# Side-chain substitutions in a minibinder against an S1 motif protein

The target is an S1 motif domain-containing protein from Agaricomycotina, and the binder is a 68-residue minibinder.

Target sequence: MSDILLPGQPLPLPPRAPLPLPGPGTYKRGATLRSSLLGLPTISSTASVRAPASPPPVPQQGSIVLGKITHLSPTAATLAILVVDGLSLPATDEFVGVIRSQDVRSTEKDRIRIGECFRGGDVVRAQVLSLGDARSYYLSTARNELGVVFATSEAGATMQPVSWQEMRCPRTGQLEKRKCAKPEGI

Starting binder sequence: SKEERRRILRKIRRWLKNNGKKFLSEKEIKEVKKEIKKLSVYSLEVLFELMLAMDSGVPGNIVDFAKQ

The predicted pose of the binder on its target:
């Protein structure tokens, strides 16, 4: 098993070998090479350090996720989580997110109607509040940058946000209620 | 910022090169390349988020989004 190097840690070089050329993830300090990042060394004529192959991303408290609405109830919206912190999940992972009505907005929490915030198929940016059961997470859209980022209208067209609470179908001009992620220019 | 714009454009162009033909026709790829020159940094970031979601199987019309 290879040992992971810390930033600033010397590379484990053979004592009689010529100093390798510094490669990615390394730097020279005097007669030594050191790691510039957390990772696994590869030592040949050029020495390098690379981050270990990441395990598939797993949502953690505070993670920003992108998910698709799969189910609505009067008190909650359920999402299939697709992207975690900017990394796509493998299709075989089935992480589920739940946005409870109290977690949709920071204000007027008792007046939230889930059906006026989300619809099935919407793509939503949300933040993980807490871990639930295995592969299940409580999510929030109670920040301005969180909410619906992509939605299809009844007529099948991609909608444009026109406020924090509405999107417009460009084909018909009709408005549909959504909890929008902060649209640029509003 | 100008550097943030270059960074996100590089990510989008790389995605189109590596994955574009799996989801888009050559005509659609050309249209997206044309439209991203006009988008704000914010819209480019949303577009890239949608591209990442397409890798996970979310159907979406990113060409329509880019034309907005």
């Amino acid at each position: 098993m290879s040992d992971i190097l810390l930033p600033g840690q010397p590379l484990p070089l053979p004592p009689r070998a010529p100093l390798p050329l510094p490669g990615p993830g390394t730097y020279k300090r005097g007669a030594t090479l050191r790691s510039s990042l957390l990772g696994l060394p590869t030592i040949s004529s050029t020495a390098s350090v690379r981050a270990p192959a990441s395990p598939p991303p797993v949502p953690q408290q505070g993670s920003i996720v992108l998910g698709k609405i799969t189910h609505l109830s009067p008190t909650a919206a359920t999402l299939a989580i697709l992207v975690v912190d900017g990394l796509s999940l493998p299709a075989t992972d089935e992480f589920v997110g739940v946005i409870r009505s109290q977690d949709v907005r920071s204000t007027e929490k008792d007046r939230i109607r889930i059906g006026e915030c989300f619809r099935g198929g919407d793509v939503v940016r949300a933040q993980v509040l807490s871990l639930g059961d295995a592969r299940s997470y409580y999510l929030s859209t109670a920040r301005n940058e969180l909410g619906v980022v992509f939605a299809t209208s009844e007529a099948g067209a991609t909608m444009q946000p026109v406020s924090w609470q509405e999107m417009r179908c460009p084909r018909t001009g009709q408005l549909e209620k959504r909890k929008c992620a902060k649209p640029e220019g509003i | 910022s100008k550097e943030e714009r270059r960074r996100i454009l590089r990510k989008i162009r790389r995605w189109l090169k590596n994955n574009g033909k799996k989801f888009l026709s050559e005509k659609e790829i050309k249209e997206v390349k044309k439209e991203i020159k006009k988008l704000s940094v914010y819209s480019l970031e949303v577009l890239f988020e949608l591209m990442l979601a397409m890798d996970s199987g979310v159907p979406g019309n990113i060409v329509d989004f880019a034309k907005q």

## The site

The target presents hydrophobic strand residues, including L66, L82, V83, V123, V149 and F150, alongside the basic K68 and R125. Its loops add charged side chains and backbone groups available for hydrogen bonding. The starting binder meets this surface mainly through helix 3, with further contacts from its loops.

All structures here, and all judgments of whether binding rises, falls or holds, are computed rather than measured. Each candidate makes one substitution in the reference, meaning the best design so far, and is compared with it.

## Candidate 1: V46->W

Binder V46, in helix 3, only grazes target R125 and V149. The predicted effect of tryptophan here is reduced target engagement, so the starting design remains the reference.

The variant cannot be placed on the target with confidence. A plausible inference is that the space around the valine is too small for an indole ring.

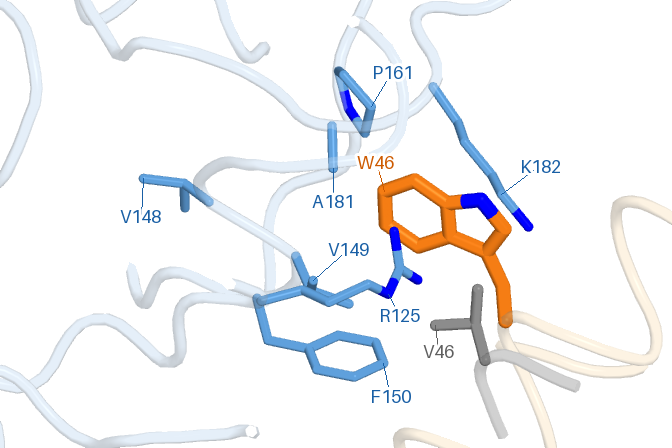
V46->W near target R125, V149 and F150, with the old side chain in gray, the new one in orange and target residues in blue. The close-ups each come from a single predicted structure, whose polar contacts are dashed; the discussion ignores those that don't recur across predictions.

## Candidate 2: L52->F

Binder L52, also in helix 3, rests against target V83 and G86, and its backbone hydrogen-bonds to target S88. The phenylalanine form is predicted to perform far worse than the reference, and leucine stays.

No reliable bound arrangement emerges. Both side chains are hydrophobic, so the likely problem is shape: a rigid, flat ring may not settle where a branched aliphatic chain does.

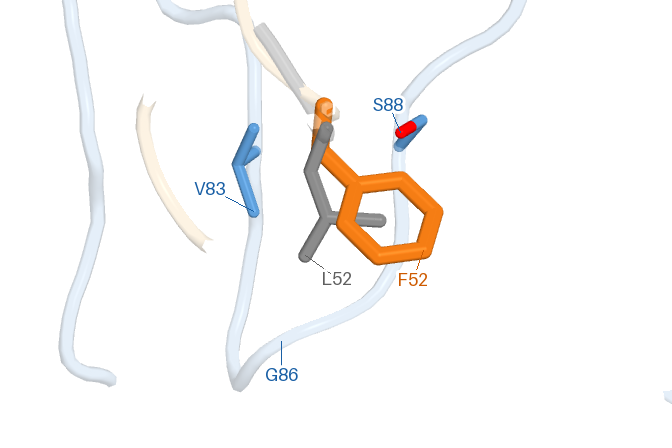
L52->F, overlaid on the reference pose, with target V83, G86 and S88.

## Candidate 3: F65->W

Binder F65, in helix 4, makes only glancing contact with target V149. As modelled, F65->W is a large gain for binding, and this candidate becomes the reference.

W65 hydrogen-bonds to the backbone of target V149. Tryptophan has a ring NH that phenylalanine lacks, which probably helps anchor helix 4. Contacts also shift elsewhere. Binder E45 gains a salt bridge with target R125, and binder Y42 gains packing and a backbone hydrogen bond at target E145. Y42 gives up its hydrogen bond to target K182 and its packing against target E184, while binder L50 loses contact with target F150. The benefit may therefore reflect this wider adjustment too.

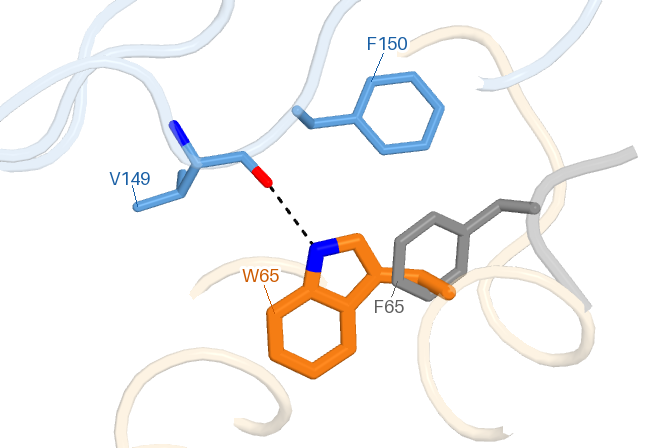
F65->W beside target V149 and F150.

## Candidate 4: V46->D

In the new reference, binder V46 sits against target R125 and V149. For V46->D, the model expects binding to fall sharply, so valine is kept.

The variant's contacts are too uncertain to describe. Aspartate could in principle pair with the arginine, but stripping water from a carboxylate beside target V149 probably costs more than it returns. Together with the tryptophan result, this suggests a position suited to a compact, nonpolar side chain.

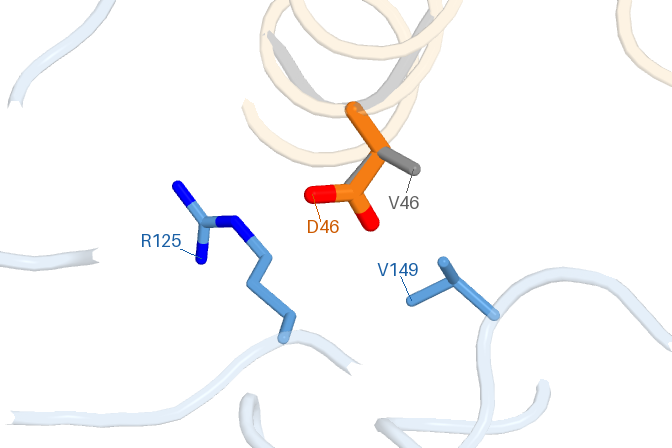
V46->D, overlaid on the reference pose, with target R125 and V149.

## Candidate 5: Y42->F

Binder Y42, in helix 3, lies against target E145 and K182 and hydrogen-bonds to the E145 backbone. The Y42->F variant shows essentially unchanged predicted binding, and the reference keeps tyrosine.

Without the hydroxyl, the hydrogen bond disappears, but F42 contacts target E145, A181 and P183. Binder E49 also gains packing against target L66, while binder V46 loses it with target R125. Ring packing seems to make up for the missing polar contact.

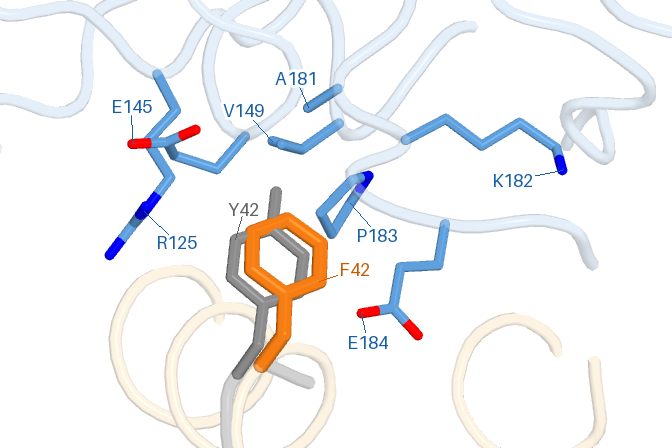
Y42->F among target E145, A181, K182 and P183.

## Candidate 6: E49->K

Binder E49, in helix 3, forms a salt bridge with target R125 and touches target V83. Were the binder to take on lysine here, the predicted result would be a severe loss of binding. Glutamate stays.

The model finds no dependable placement for the variant. Reversing the charge replaces the arginine's partner with another cation, so repulsion is a likely cause.

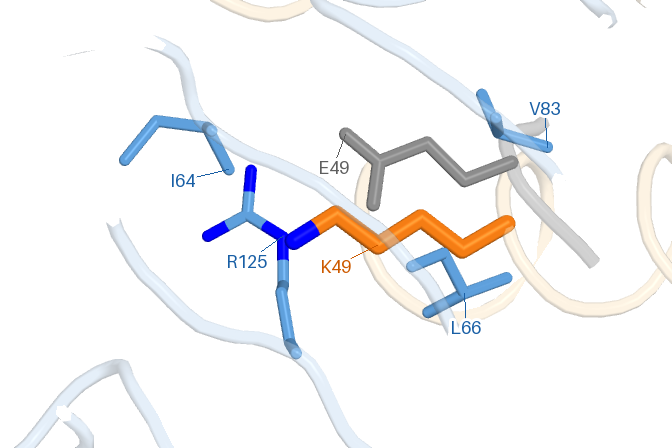
E49->K, overlaid on the reference pose, with target L66, V83 and R125.

## Candidate 7: S56->R

In the reference, binder S56 of helix 3 touches target L82. The computed effect of S56->R is improved target engagement. This candidate becomes the reference, carrying R56 along with W65.

R56 keeps the contact with target L82, reaches target A91 and hydrogen-bonds to the backbone of target L89. Arginine probably suits this spot because its aliphatic stem can lie along nonpolar groups while its tip donates a hydrogen bond to the loop.

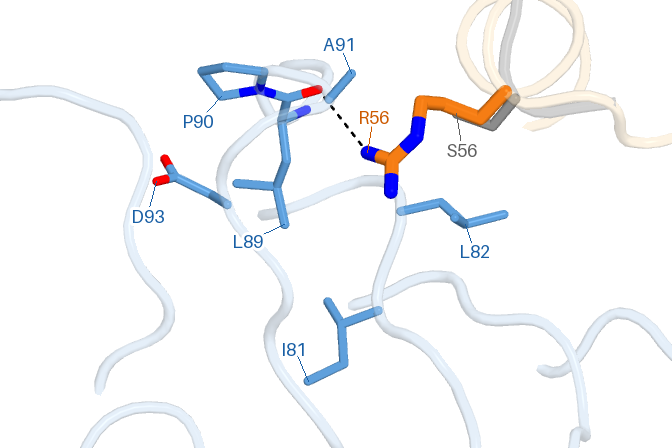
S56->R with target L82, L89 and A91.

## Candidate 8: R56->P

Proline now replaces binder R56, which spans target L82, L89 and A91. Against the target, this form is expected to perform far worse than the reference, and arginine is retained.

P56 makes no lasting contact with the target. Binder Y42 also lets go of target E145, and binder E45 loses its salt bridge with target R125. New contacts from binder L50, L52 and W65, to target F150, S88 and T158 respectively, do not compensate. Proline lacks both arginine's reach and a backbone NH, so it may distort the helix as well as vacate the site.

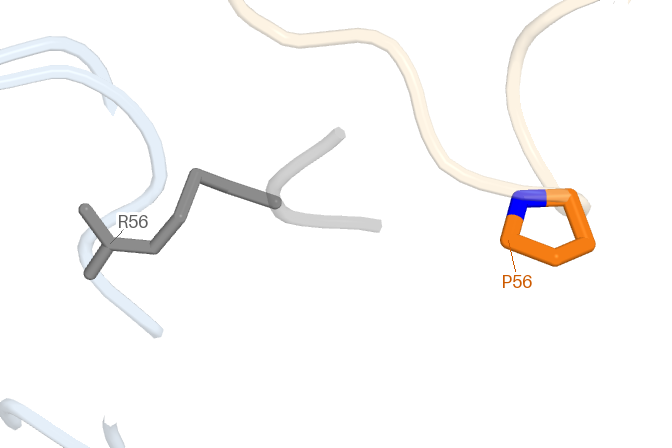
R56->P, with the reference binder overlaid on the variant's pose and no target residue near enough to draw.

## Candidate 9: V58->L

Binder V58 lies in the loop after helix 3 and contacts target V123. In the prediction, V58->L makes little difference to binding, so valine remains.

L58 touches the same target residue. The extra carbon finds no new partner, which may explain the even result.

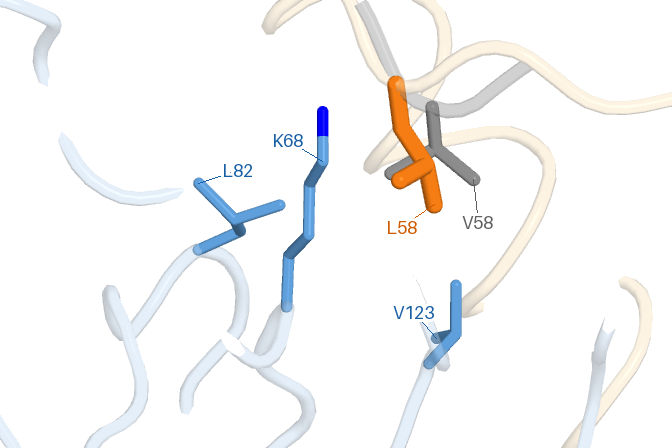
V58->L near target K68, L82 and V123.

## Candidate 10: E49->Q

Binder E49 now lies against target L66 and V83 while keeping its salt bridge with target R125. For E49->Q, the model expects binding to fall, and the reference stands.

Q49 preserves the packing and hydrogen-bonds to target R125 and to the backbones of target I64 and D85. Elsewhere, binder F48 gains contact with target G86, and binder L50 loses contact with target V123. Glutamine is nearly the same shape as glutamate but is neutral, so the added hydrogen bonds apparently cannot replace the charge pair.

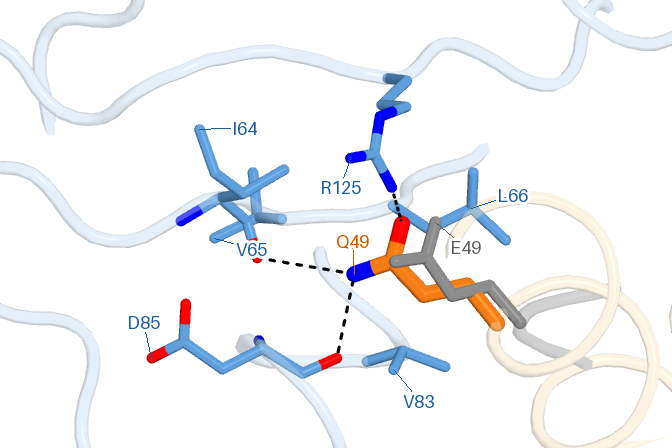
E49->Q with target I64, L66, V83, D85 and R125.

## Candidate 11: Y42->F

This substitution recurs in a binder that now carries R56. Binder Y42 still contacts target E145 and K182, with a hydrogen bond to the E145 backbone. The variant again shows about the same predicted binding as the reference, and tyrosine is kept.

As before, F42 settles against target E145, A181 and P183. Agreement across the two backgrounds suggests that the hydroxyl is dispensable when the ring remains.

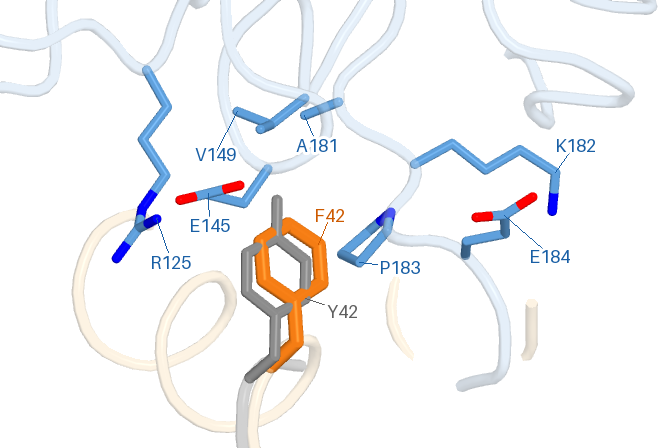
Y42->F with target E145, A181, K182 and P183.

## Candidate 12: R56->W

Binder R56 lies along target L82 and A91 and hydrogen-bonds to the backbone of target L89. Were the binder to take on tryptophan here, the expected result would be a large loss of binding. R56 stays.

No trustworthy bound structure results. Tryptophan is large and can donate a hydrogen bond, but its broad, rigid ring probably cannot follow the path of a slender, flexible arginine.

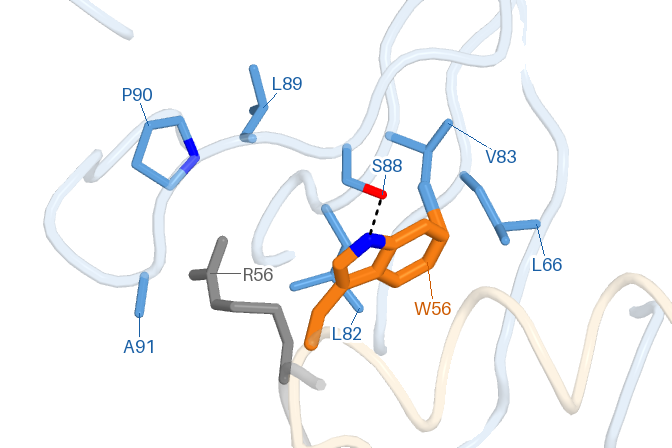
R56->W near target L82, S88, L89 and A91.

## Candidate 13: E49->I

Isoleucine replaces binder E49, the partner of target R125 and neighbor of target L66 and V83. The predicted effect is greatly reduced target engagement, so glutamate is retained.

How this variant would sit on the target is uncertain. Isoleucine might suit the hydrophobic neighbors, but it offers the arginine no polar partner. The series at this position fits a simple reading: a negative charge serves best, a neutral hydrogen-bonding group less well, and a nonpolar or positive group poorly.

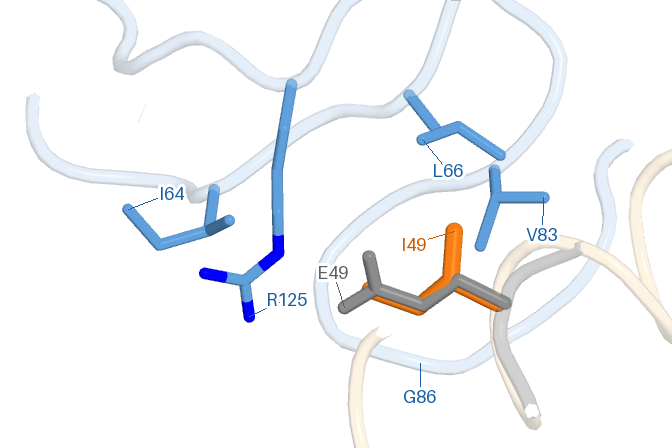
E49->I, overlaid on the reference pose, with target L66, V83 and R125.

## Candidate 14: R56->I

Here isoleucine takes the place of binder R56, beside target L82, L89 and A91. This form is computed to perform far worse than the reference, which keeps arginine.

I56 still touches target L82 but loses target A91 and the hydrogen bond to target L89. Hydrophobic contact alone appears insufficient. Serine, proline, tryptophan and isoleucine all lack arginine's combination of length, flexibility and a polar tip.

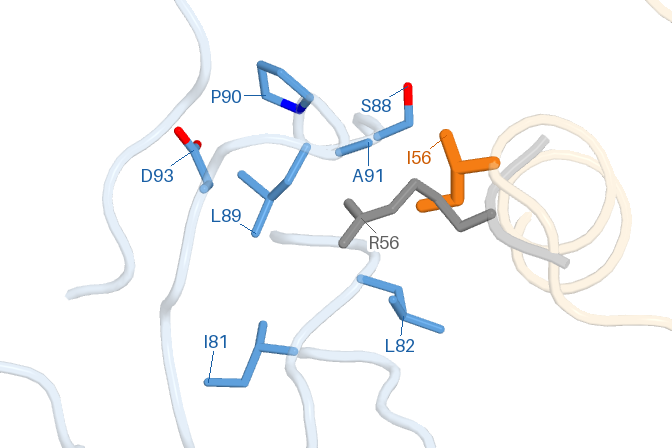
R56->I with target L82, L89 and A91.

## Candidate 15: S43->R

Binder S43, in helix 3, hydrogen-bonds to target E184. By the model's estimate, S43->R is a gain for binding, and R43 joins R56 and W65 in the reference.

R43 lies against target E184, and the serine's hydrogen bond is gone. A broader contact and general attraction between opposite charges may help, but no salt bridge is seen, so the contacts explain the gain only in part.

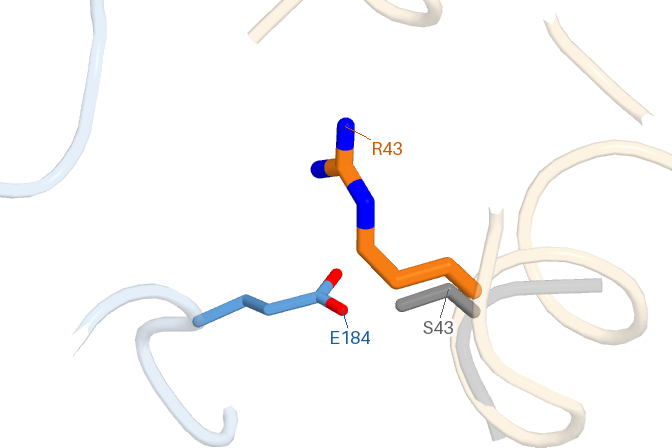
S43->R beside target E184.

## Candidate 16: G60->L

Binder G60, in the loop between helices 3 and 4, only brushes target F150. The G60->L variant shows better predicted binding and becomes the reference.

L60 rests against target F150, probably covering aromatic surface that glycine leaves exposed. Its neighbors adjust as well. Relative to the preceding reference, binder R56 gains hydrogen bonds to the backbones of target L82 and L89, plus packing against L89. Binder V58 loses contact with target L82 and V123, and binder P59 with target F150.

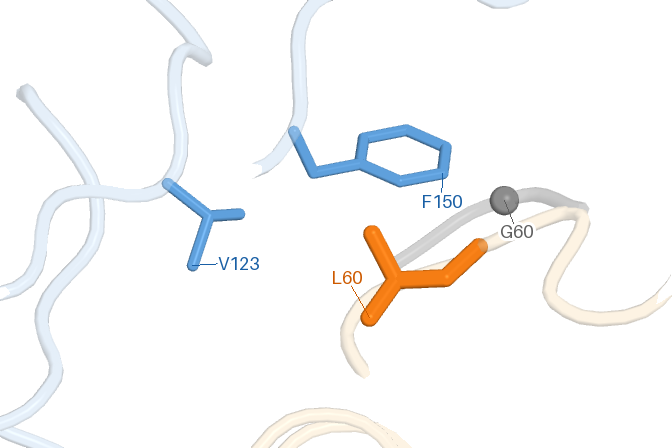
G60->L near target V123 and F150.

## The resulting design

The best design overall is candidate 16, which combines S43->R, S56->R, G60->L and F65->W. Its predicted binding is far better than that of the starting design, and its interface is modelled with confidence.

Final binder sequence: SKEERRRILRKIRRWLKNNGKKFLSEKEIKEVKKEIKKLSVYRLEVLFELMLAMDRGVPLNIVDWAKQ

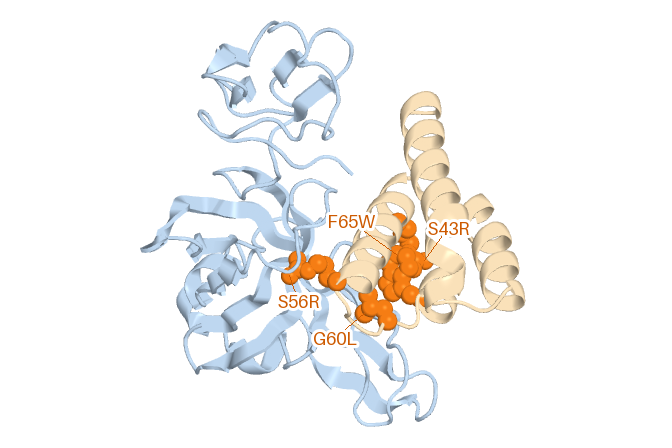
The whole final complex, with the target in pale blue, the binder in pale orange and side chains that differ from the start as orange spheres.

## What this target wants from a binder

The predictions favor a helix that matches the target's hydrophobic strands in shape and supplies a negative partner for target R125. On the binder, that means glutamate at 49, compact valine at 46 and leucine at 52. Arginine is favored at binder position 56, where it reaches the backbone of target L82 and L89, and at 43, beside target E184.

Around target V149 and F150, the predictions favor leucine at binder position 60 and tryptophan at 65, which combines packing with a hydrogen bond to the target backbone. There is some freedom elsewhere on the binder: position 42 accepts tyrosine or phenylalanine, and 58 accepts valine or leucine.

They disfavor removing or reversing the charge at binder position 49, placing a bulky ring or an acid at 46, enlarging 52 to phenylalanine, and putting proline, isoleucine or tryptophan at 56.